# Mutating a minibinder against an Acidovorax GGDEF domain-containing protein

The target is a GGDEF domain-containing protein from Acidovorax.

Target sequence: MAGGDDVLRQFVALAQQCLRKEDVMGRLGGEEFAIFLPNADGPGAEAVAERLRALVETQPLRADHHAIPVTVSIGVALCTRGDSAETVLKRADAAMYLAKQNGRNRVEVAESPVPI

Starting minibinder: MEEERDEEGLTPIEREFLRMRRAFMRIFRRELREARRRGEPPRGIVIRLMALFEGLSPEEEEEAMRAWERALRELQ

This is the structural model for those sequences.
């Protein structure tokens, strides 16, 4: 069956093409996913995010017998001192939402928290 | 045609996504705890993304949204 299962499976396969073996991907809910790049720095993570964005833009997914264009809006957040998993994910979420608001199909990098 | 479901009511793809989410959270939280234990800033970057359907006719968009939402419900 080529329904929603195929679409999600295809999307994950596209994303994984941009990742290394140590990188970890998870689905957070709905159409939202997260990726942890344990060994990347900021420029490296931006490169991964841009590569993923470009790949998804150029590789339509299939639902049943239709080609479905899809894009991703991406937020990138550095882990910093004092972060929990939730605080980092929340910063990345805010950047992702900004990407959606600023025209979709783009990468935004979250600003680092102000040190106390 | 409906995929088989396991004893928890999950299809194979639902099981895979649940496993992926659990592994992601386990690994990510571990890295943060280890950095704290070492007294160092945590290493790594989180990417968060939302898939959006673009350039579809109203009919195609509705069909794609139904397929996507069906897959998401089956993951619940």
């Amino acid at each position: 069956m080529a329904g929603g299962d195929d679409v999600l499976r295809q999307f994950v396969a596209l994303a994984q093409q941009c990742l290394r073996k140590e990188d970890v991907m998870g689905r957070l809910g709905g159409e939202e996913f997260a990726i942890f790049l344990p060994n990347a720095d900021g420029p490296g993570a931006e490169a991964v995010a841009e590569r993923l964005r470009a790949l998804v833009e150029t590789q339509p997914l299939r639902a049943d017998h239709h080609a479905i264009p899809v894009t991703v809006s991406i937020g990138v957040a550095l882990c910093t001192r004092g972060d929990s998993a939730e605080t980092v994910l929340k910063r990345a979420d805010a950047a992702m939402y900004l990407a959606k608001q600023n025209g979709r199909n783009r990468v935004e990098v979250a600003e680092s928290p102000v040190p106390i | 045609m409906e995929e088989e479901r396991d004893e928890e009511g999950l299809t194979p793809i639902e099981r895979e996504f649940l496993r992926m989410r659990r592994a992601f959270m386990r690994i990510f939280r571990r890295e943060l705890r280890e950095a704290r234990r070492r007294g160092e800033p945590p290493r790594g970057i989180v990417i968060r993304l939302m898939a959006l359907f673009e350039g579809l006719s109203p009919e195609e968009e509705e069909e794609a949204m139904r397929a996507w939402e069906r897959a998401l419900r089956e993951l619940q």

All structures and effects on binding here are computational predictions, not measurements.

## Step 1: L32R

Is L32R likely to strengthen binding over the starting design, our first template?

Result: No, it probably weakens it greatly, and the template stays. L32, on the binder's first helix, rests against target C79, S84 and A85. With arginine, the binder cannot be placed reliably, perhaps because a long, charged side chain suits this small patch poorly.

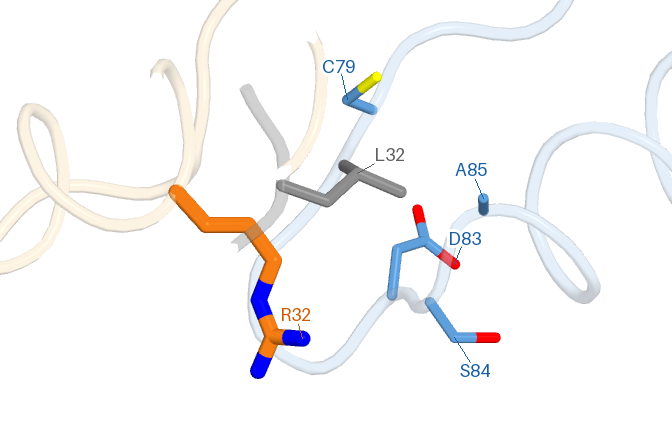
L32R beside target C79, D83, S84 and A85, with the old side chain gray, the new one orange and target residues blue. Only one of the repeated predictions is pictured each time, with dashes for its possible hydrogen bonds; a bond that most other predictions lack is treated as absent in the text.

## Step 2: L75F

Would L75F be worth keeping for predicted binding?

Result: Not especially; predicted binding barely changes, so we keep leucine. At the end of the second helix, it touches target R27, whereas phenylalanine finds no lasting partner. That contact seems dispensable.

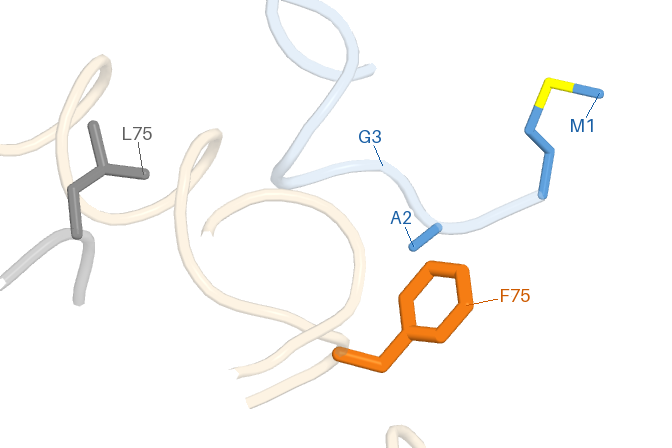
L75F near target M1, A2 and G3, with the old binder overlaid on the new pose.

## Step 3: I47V

Is I47V predicted to bind more tightly or more loosely than the template?

Result: Neither; it should bind about as well, and is set aside. Position 47 lies in the binder's strand, which runs between two target strands. Valine loses target V48 and A49 but keeps L37 and the backbone hydrogen bond with I35, which apparently suffices.

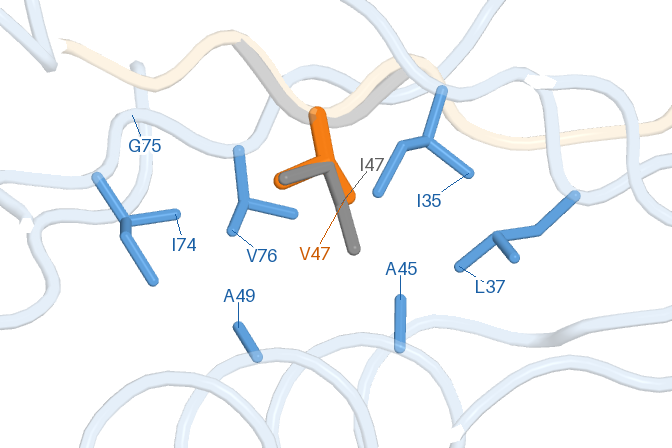
I47V among target I35, L37, A49 and V76.

## Step 4: M50E

Is M50E likely to strengthen binding?

Result: Yes, likely, and it becomes the template. The strand's methionine lies against target E31, E32, M96 and K100. Glutamate retains the last three and the backbone bond with target S73, and adds a salt bridge to K100. A polar partner for that lysine may outweigh the like charge of nearby target E32.

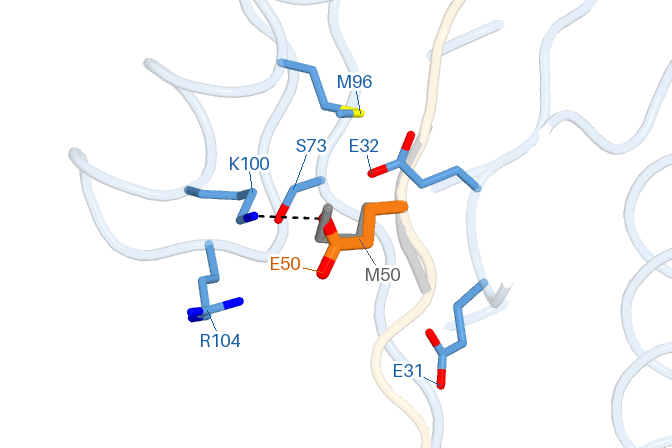
M50E with target E32, S73, M96 and K100.

## Step 5: A51S/G55I

Would adopting A51S/G55I pay off in predicted binding?

Result: No, predicted binding declines sharply, so both are dropped. Serine keeps the strand's backbone bond with target E31 but loses alanine's contact with F11. In the following loop, isoleucine reaches target T71, where glycine only grazed H66 and I68. Binder F53 also loses target L8 and F11. Weaker hydrophobic contact or a stiffer loop could be responsible.

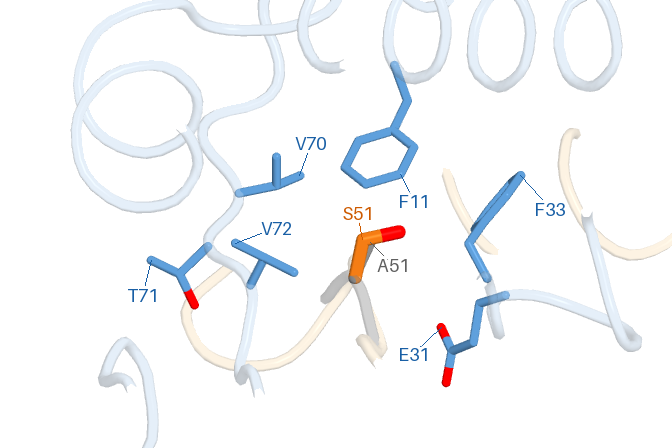
A51S near target F11, E31 and F33.

## Step 6: R48P/A51H

Should we expect R48P/A51H to tighten or loosen binding?

Result: Binding is predicted to be far looser, and the template stands. Binder R48 forms salt bridges with target E32 and D93 and backbone bonds with G75, while A51 sits against target F11. The double mutant has no reliable placement. Proline lacks the backbone NH used in strand pairing, and histidine may crowd alanine's space; either could be to blame.

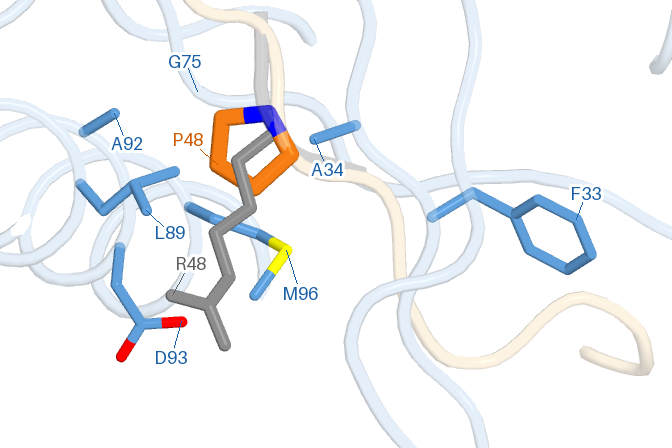
R48P with target G75, A92, D93 and M96.

## Step 7: R48W

Is R48W likely to improve binding?

Result: No, it is probably neutral, and arginine stays. Tryptophan gives up both salt bridges, but keeps the backbone bond with target G75 and spreads across L28, E32, L89, A92, D93 and M96. Broad surface contact may compensate for the lost charge.

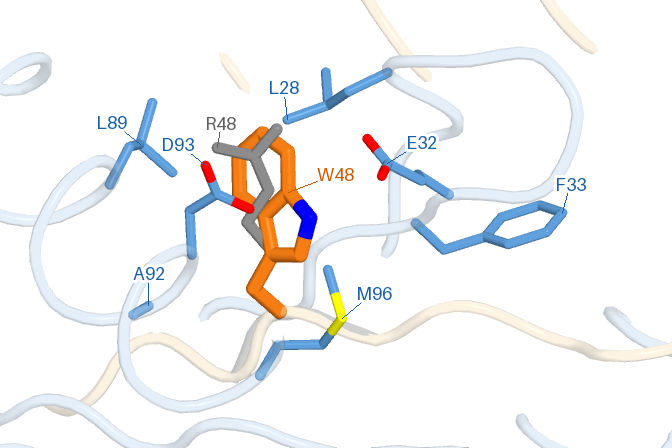
R48W with target L28, E32, L89, A92, D93 and M96.

## Step 8: R36A/R48K

Is R36A/R48K worth keeping for predicted binding?

Result: Not especially; the prediction hardly moves, and neither is kept. Alanine removes the first helix's hydrogen bond to the backbone of target D83. Lysine loses target L28 and L89 but preserves the salt bridges with E32 and D93, suggesting that either positive side chain serves.

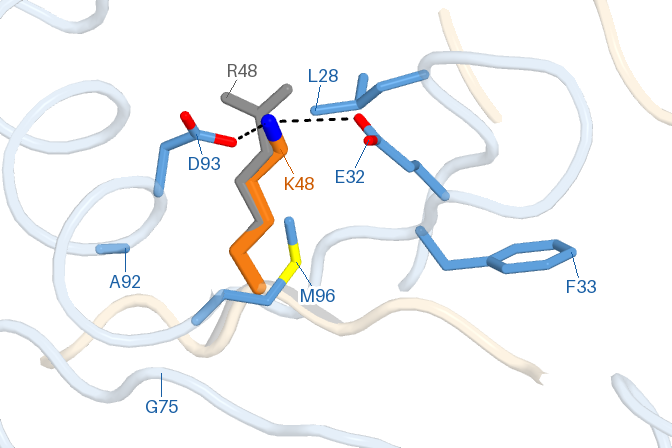
R48K with target E32, G75, D93 and M96.

## Step 9: I13R/I27Y

Is I13R/I27Y predicted to bind more tightly or more loosely?

Result: More loosely in the prediction, so the template is unchanged. Both sit on the first helix. Isoleucine 13 touches target D5 and R9; arginine keeps D5 but brings a like charge near R9. Tyrosine 27 retains target V24 and F36 and adds P38, while binder F17 loses target V12. Repulsion is a plausible cause, though the tyrosine may contribute.

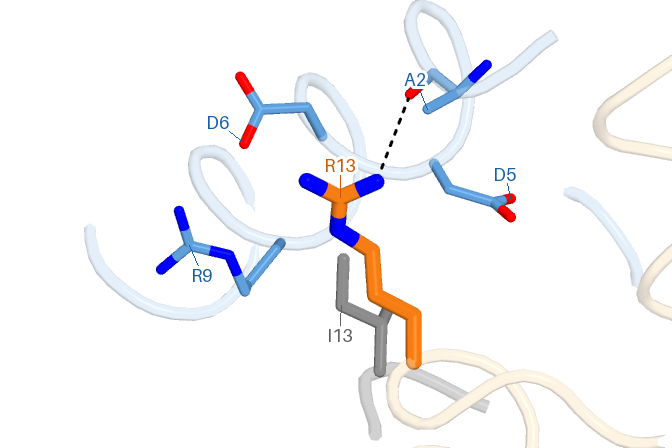
I13R near target D5, D6 and R9.

## Step 10: I45A/A71S

Is I45A/A71S likely to strengthen binding?

Result: Yes, likely, and both join the template. At the start of the strand, alanine keeps the backbone bond with target L37 and contact with L78, shedding isoleucine's contacts with L37, A40, D41 and A45. Binder I47 gains target I35 and V48, so the strand may settle better. Position 71, on the second helix, has no stable contact before or after. Neither mutation can be credited alone.

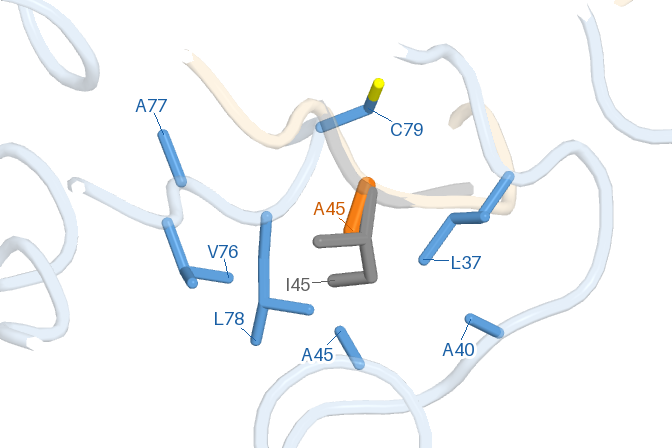
I45A with target L37, A40, A45 and L78.

## Step 11: W68F

Would W68F earn its place in predicted binding?

Result: Not really; predicted binding is similar, and tryptophan stays. From the second helix it touches target R27 and G30. Phenylalanine covers these plus L28 and G29, so either ring seems adequate.

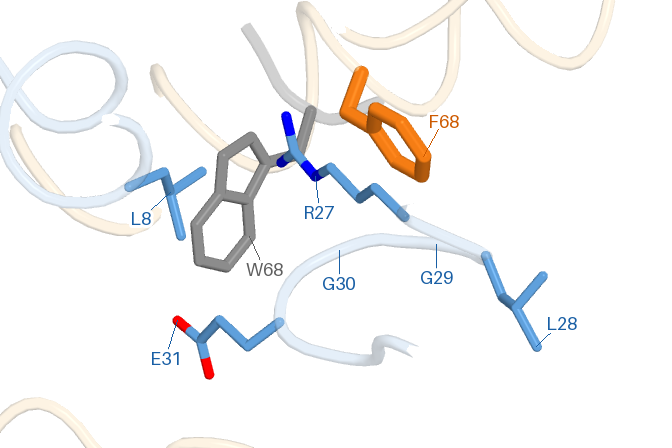
W68F beside target R27, L28, G29 and G30.

## Step 12: E54Y

Should E54Y bind more tightly or more loosely than the template?

Result: Neither; it is expected to bind about as well, and is left out. Just past the strand, both residues make a backbone bond with target P69. Tyrosine adds contact with target V70 and a hydrogen bond to T71, while binder L56 loses target I68. The additions bring no evident net benefit.

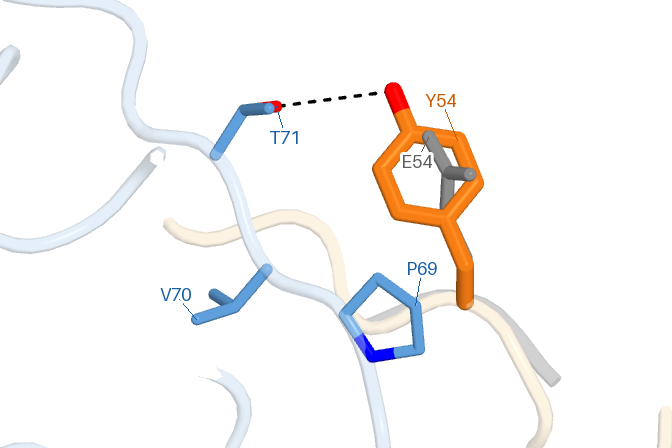
E54Y with target P69, V70 and T71.

## Step 13: V46W

Is V46W likely to improve binding?

Result: No, it probably weakens it severely, and valine stays. This strand residue touches target V88 and bonds with the backbone of A77. Tryptophan adds target F36, C79 and L89, but binder F24 and M25 lose L89, and binder F28 loses F36. The large ring seems to take space that the first helix needs.

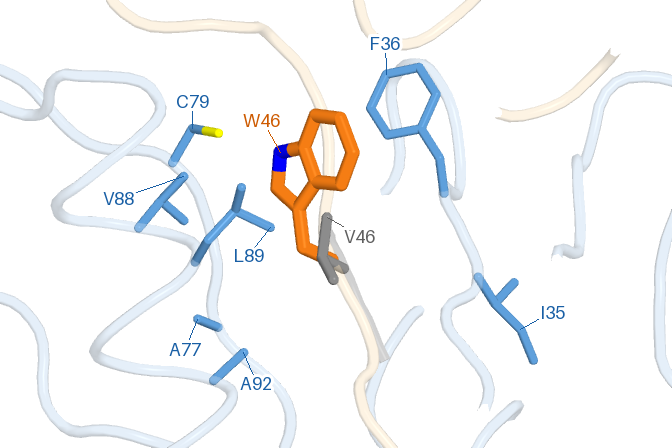
V46W among target F36, C79, V88 and L89.

## Step 14: F17Y

Would F17Y be worth adopting for predicted binding?

Result: No, predicted binding falls steeply, so it is discarded. On the first helix, phenylalanine nestles against target L8, V12 and R27. Tyrosine hydrogen-bonds to R27 but loses both hydrophobic partners, and binder I13 and M20 lose their contacts too. The hydroxyl may pull the ring away from its nonpolar patch.

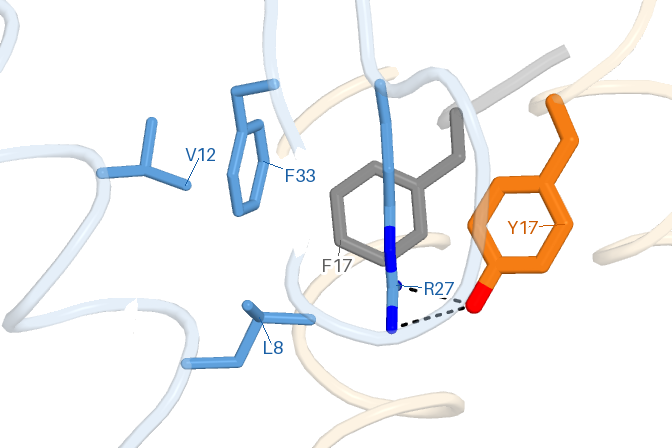
F17Y with target L8, V12, R27 and F33.

## Step 15: E50Q/M65Q

Is E50Q/M65Q predicted to tighten or loosen binding?

Result: Neither; predicted binding is comparable, and the template stays. Glutamine 50 trades the salt bridge with target K100 for a hydrogen bond and removes the like charge beside target E32. On the second helix, position 65 loses its faint contact with target E31. This suggests that position 50 benefits from polarity without requiring charge.

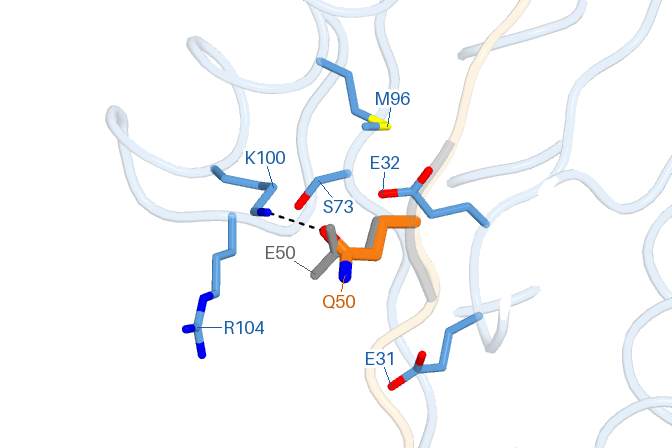
E50Q with target E31, E32, M96 and K100.

## Step 16: E3H

Is E3H likely to strengthen binding?

Result: No, it is probably neutral, and is not kept. Neither residue makes a persistent target contact from the binder's N-terminal loop, which fits the lack of effect.

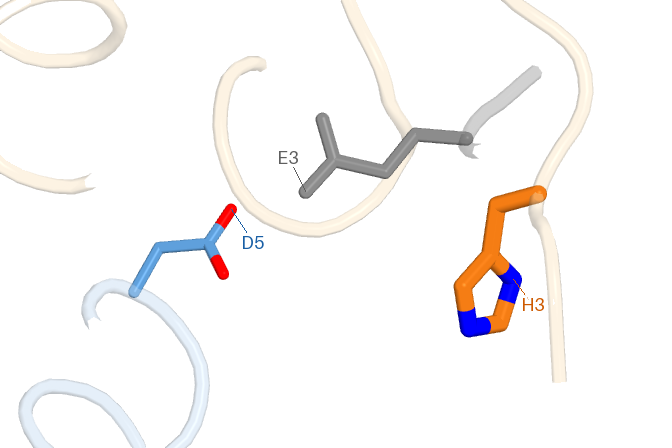
E3H and target D5.

## Step 17: M65Q

Is M65Q alone worth keeping for predicted binding?

Result: Not especially; the prediction is much the same, so methionine stays. It merely brushes target E31, and glutamine brushes G30 instead. The position appears peripheral.

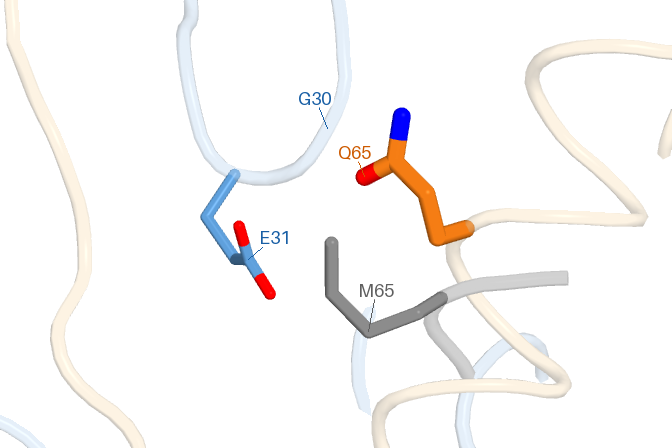
M65Q near target G30 and E31.

## Step 18: F28L/A67R

Is F28L/A67R expected to bind more tightly or more loosely?

Result: More tightly in the prediction, and both enter the template. On the first helix, leucine keeps phenylalanine's contacts with target F36, A85, V88 and L89 but loses C79, while binder L32 gains target D83. On the second, alanine 67 skims target D5 and arginine has no regular partner. Leucine may fit more comfortably, but the contacts do not settle which mutation helps.

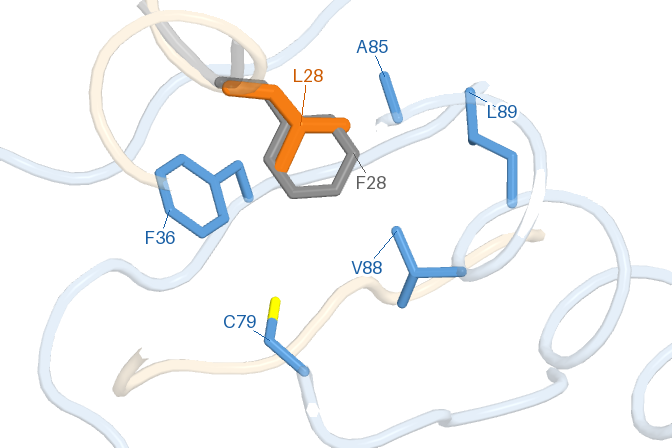
F28L among target F36, C79, A85, V88 and L89.

## What this target wants

The best design carries F28L/I45A/M50E/A67R/A71S and is predicted to bind far better than the start, with a confidently modelled interface.

Final sequence: MEEERDEEGLTPIEREFLRMRRAFMRILRRELREARRRGEPPRGAVIRLEALFEGLSPEEEEEAMRRWERSLRELQ

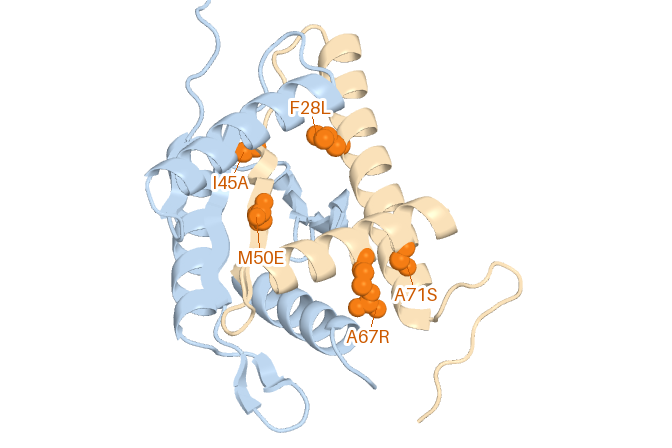
The final complex, with the target pale blue, the binder pale orange and side chains that differ from the start as orange spheres.

The predictions favor a binder strand, roughly positions 45 to 52, that pairs its backbone with target strands on both sides. Along it, they favor valine over tryptophan at 46, isoleucine or valine at 47, and a polar glutamate or glutamine at 50, facing target K100. Position 48 accepts arginine, lysine or tryptophan. Alanine at 45 belongs to a favorable pair, and alanine at 51, beside target F11, is the cautious choice because both replacements came in unfavorable pairs.

On the first helix, the predictions favor nonpolar side chains: phenylalanine at 17 against target L8 and V12, leucine at 32 against target C79 and A85, and leucine or phenylalanine at 28 against target F36, V88 and L89. Binder F24, L49 and F53 also make broad hydrophobic contacts, though they were never varied. The second helix looks more tolerant.

The predictions argue against arginine at 32, a hydroxyl at 17 and bulk at 46. With less certainty, since these came in pairs, they also disfavor proline in the strand and positive charge beside target R9. Extra contacts alone do not ensure better predicted binding, especially when they displace existing ones.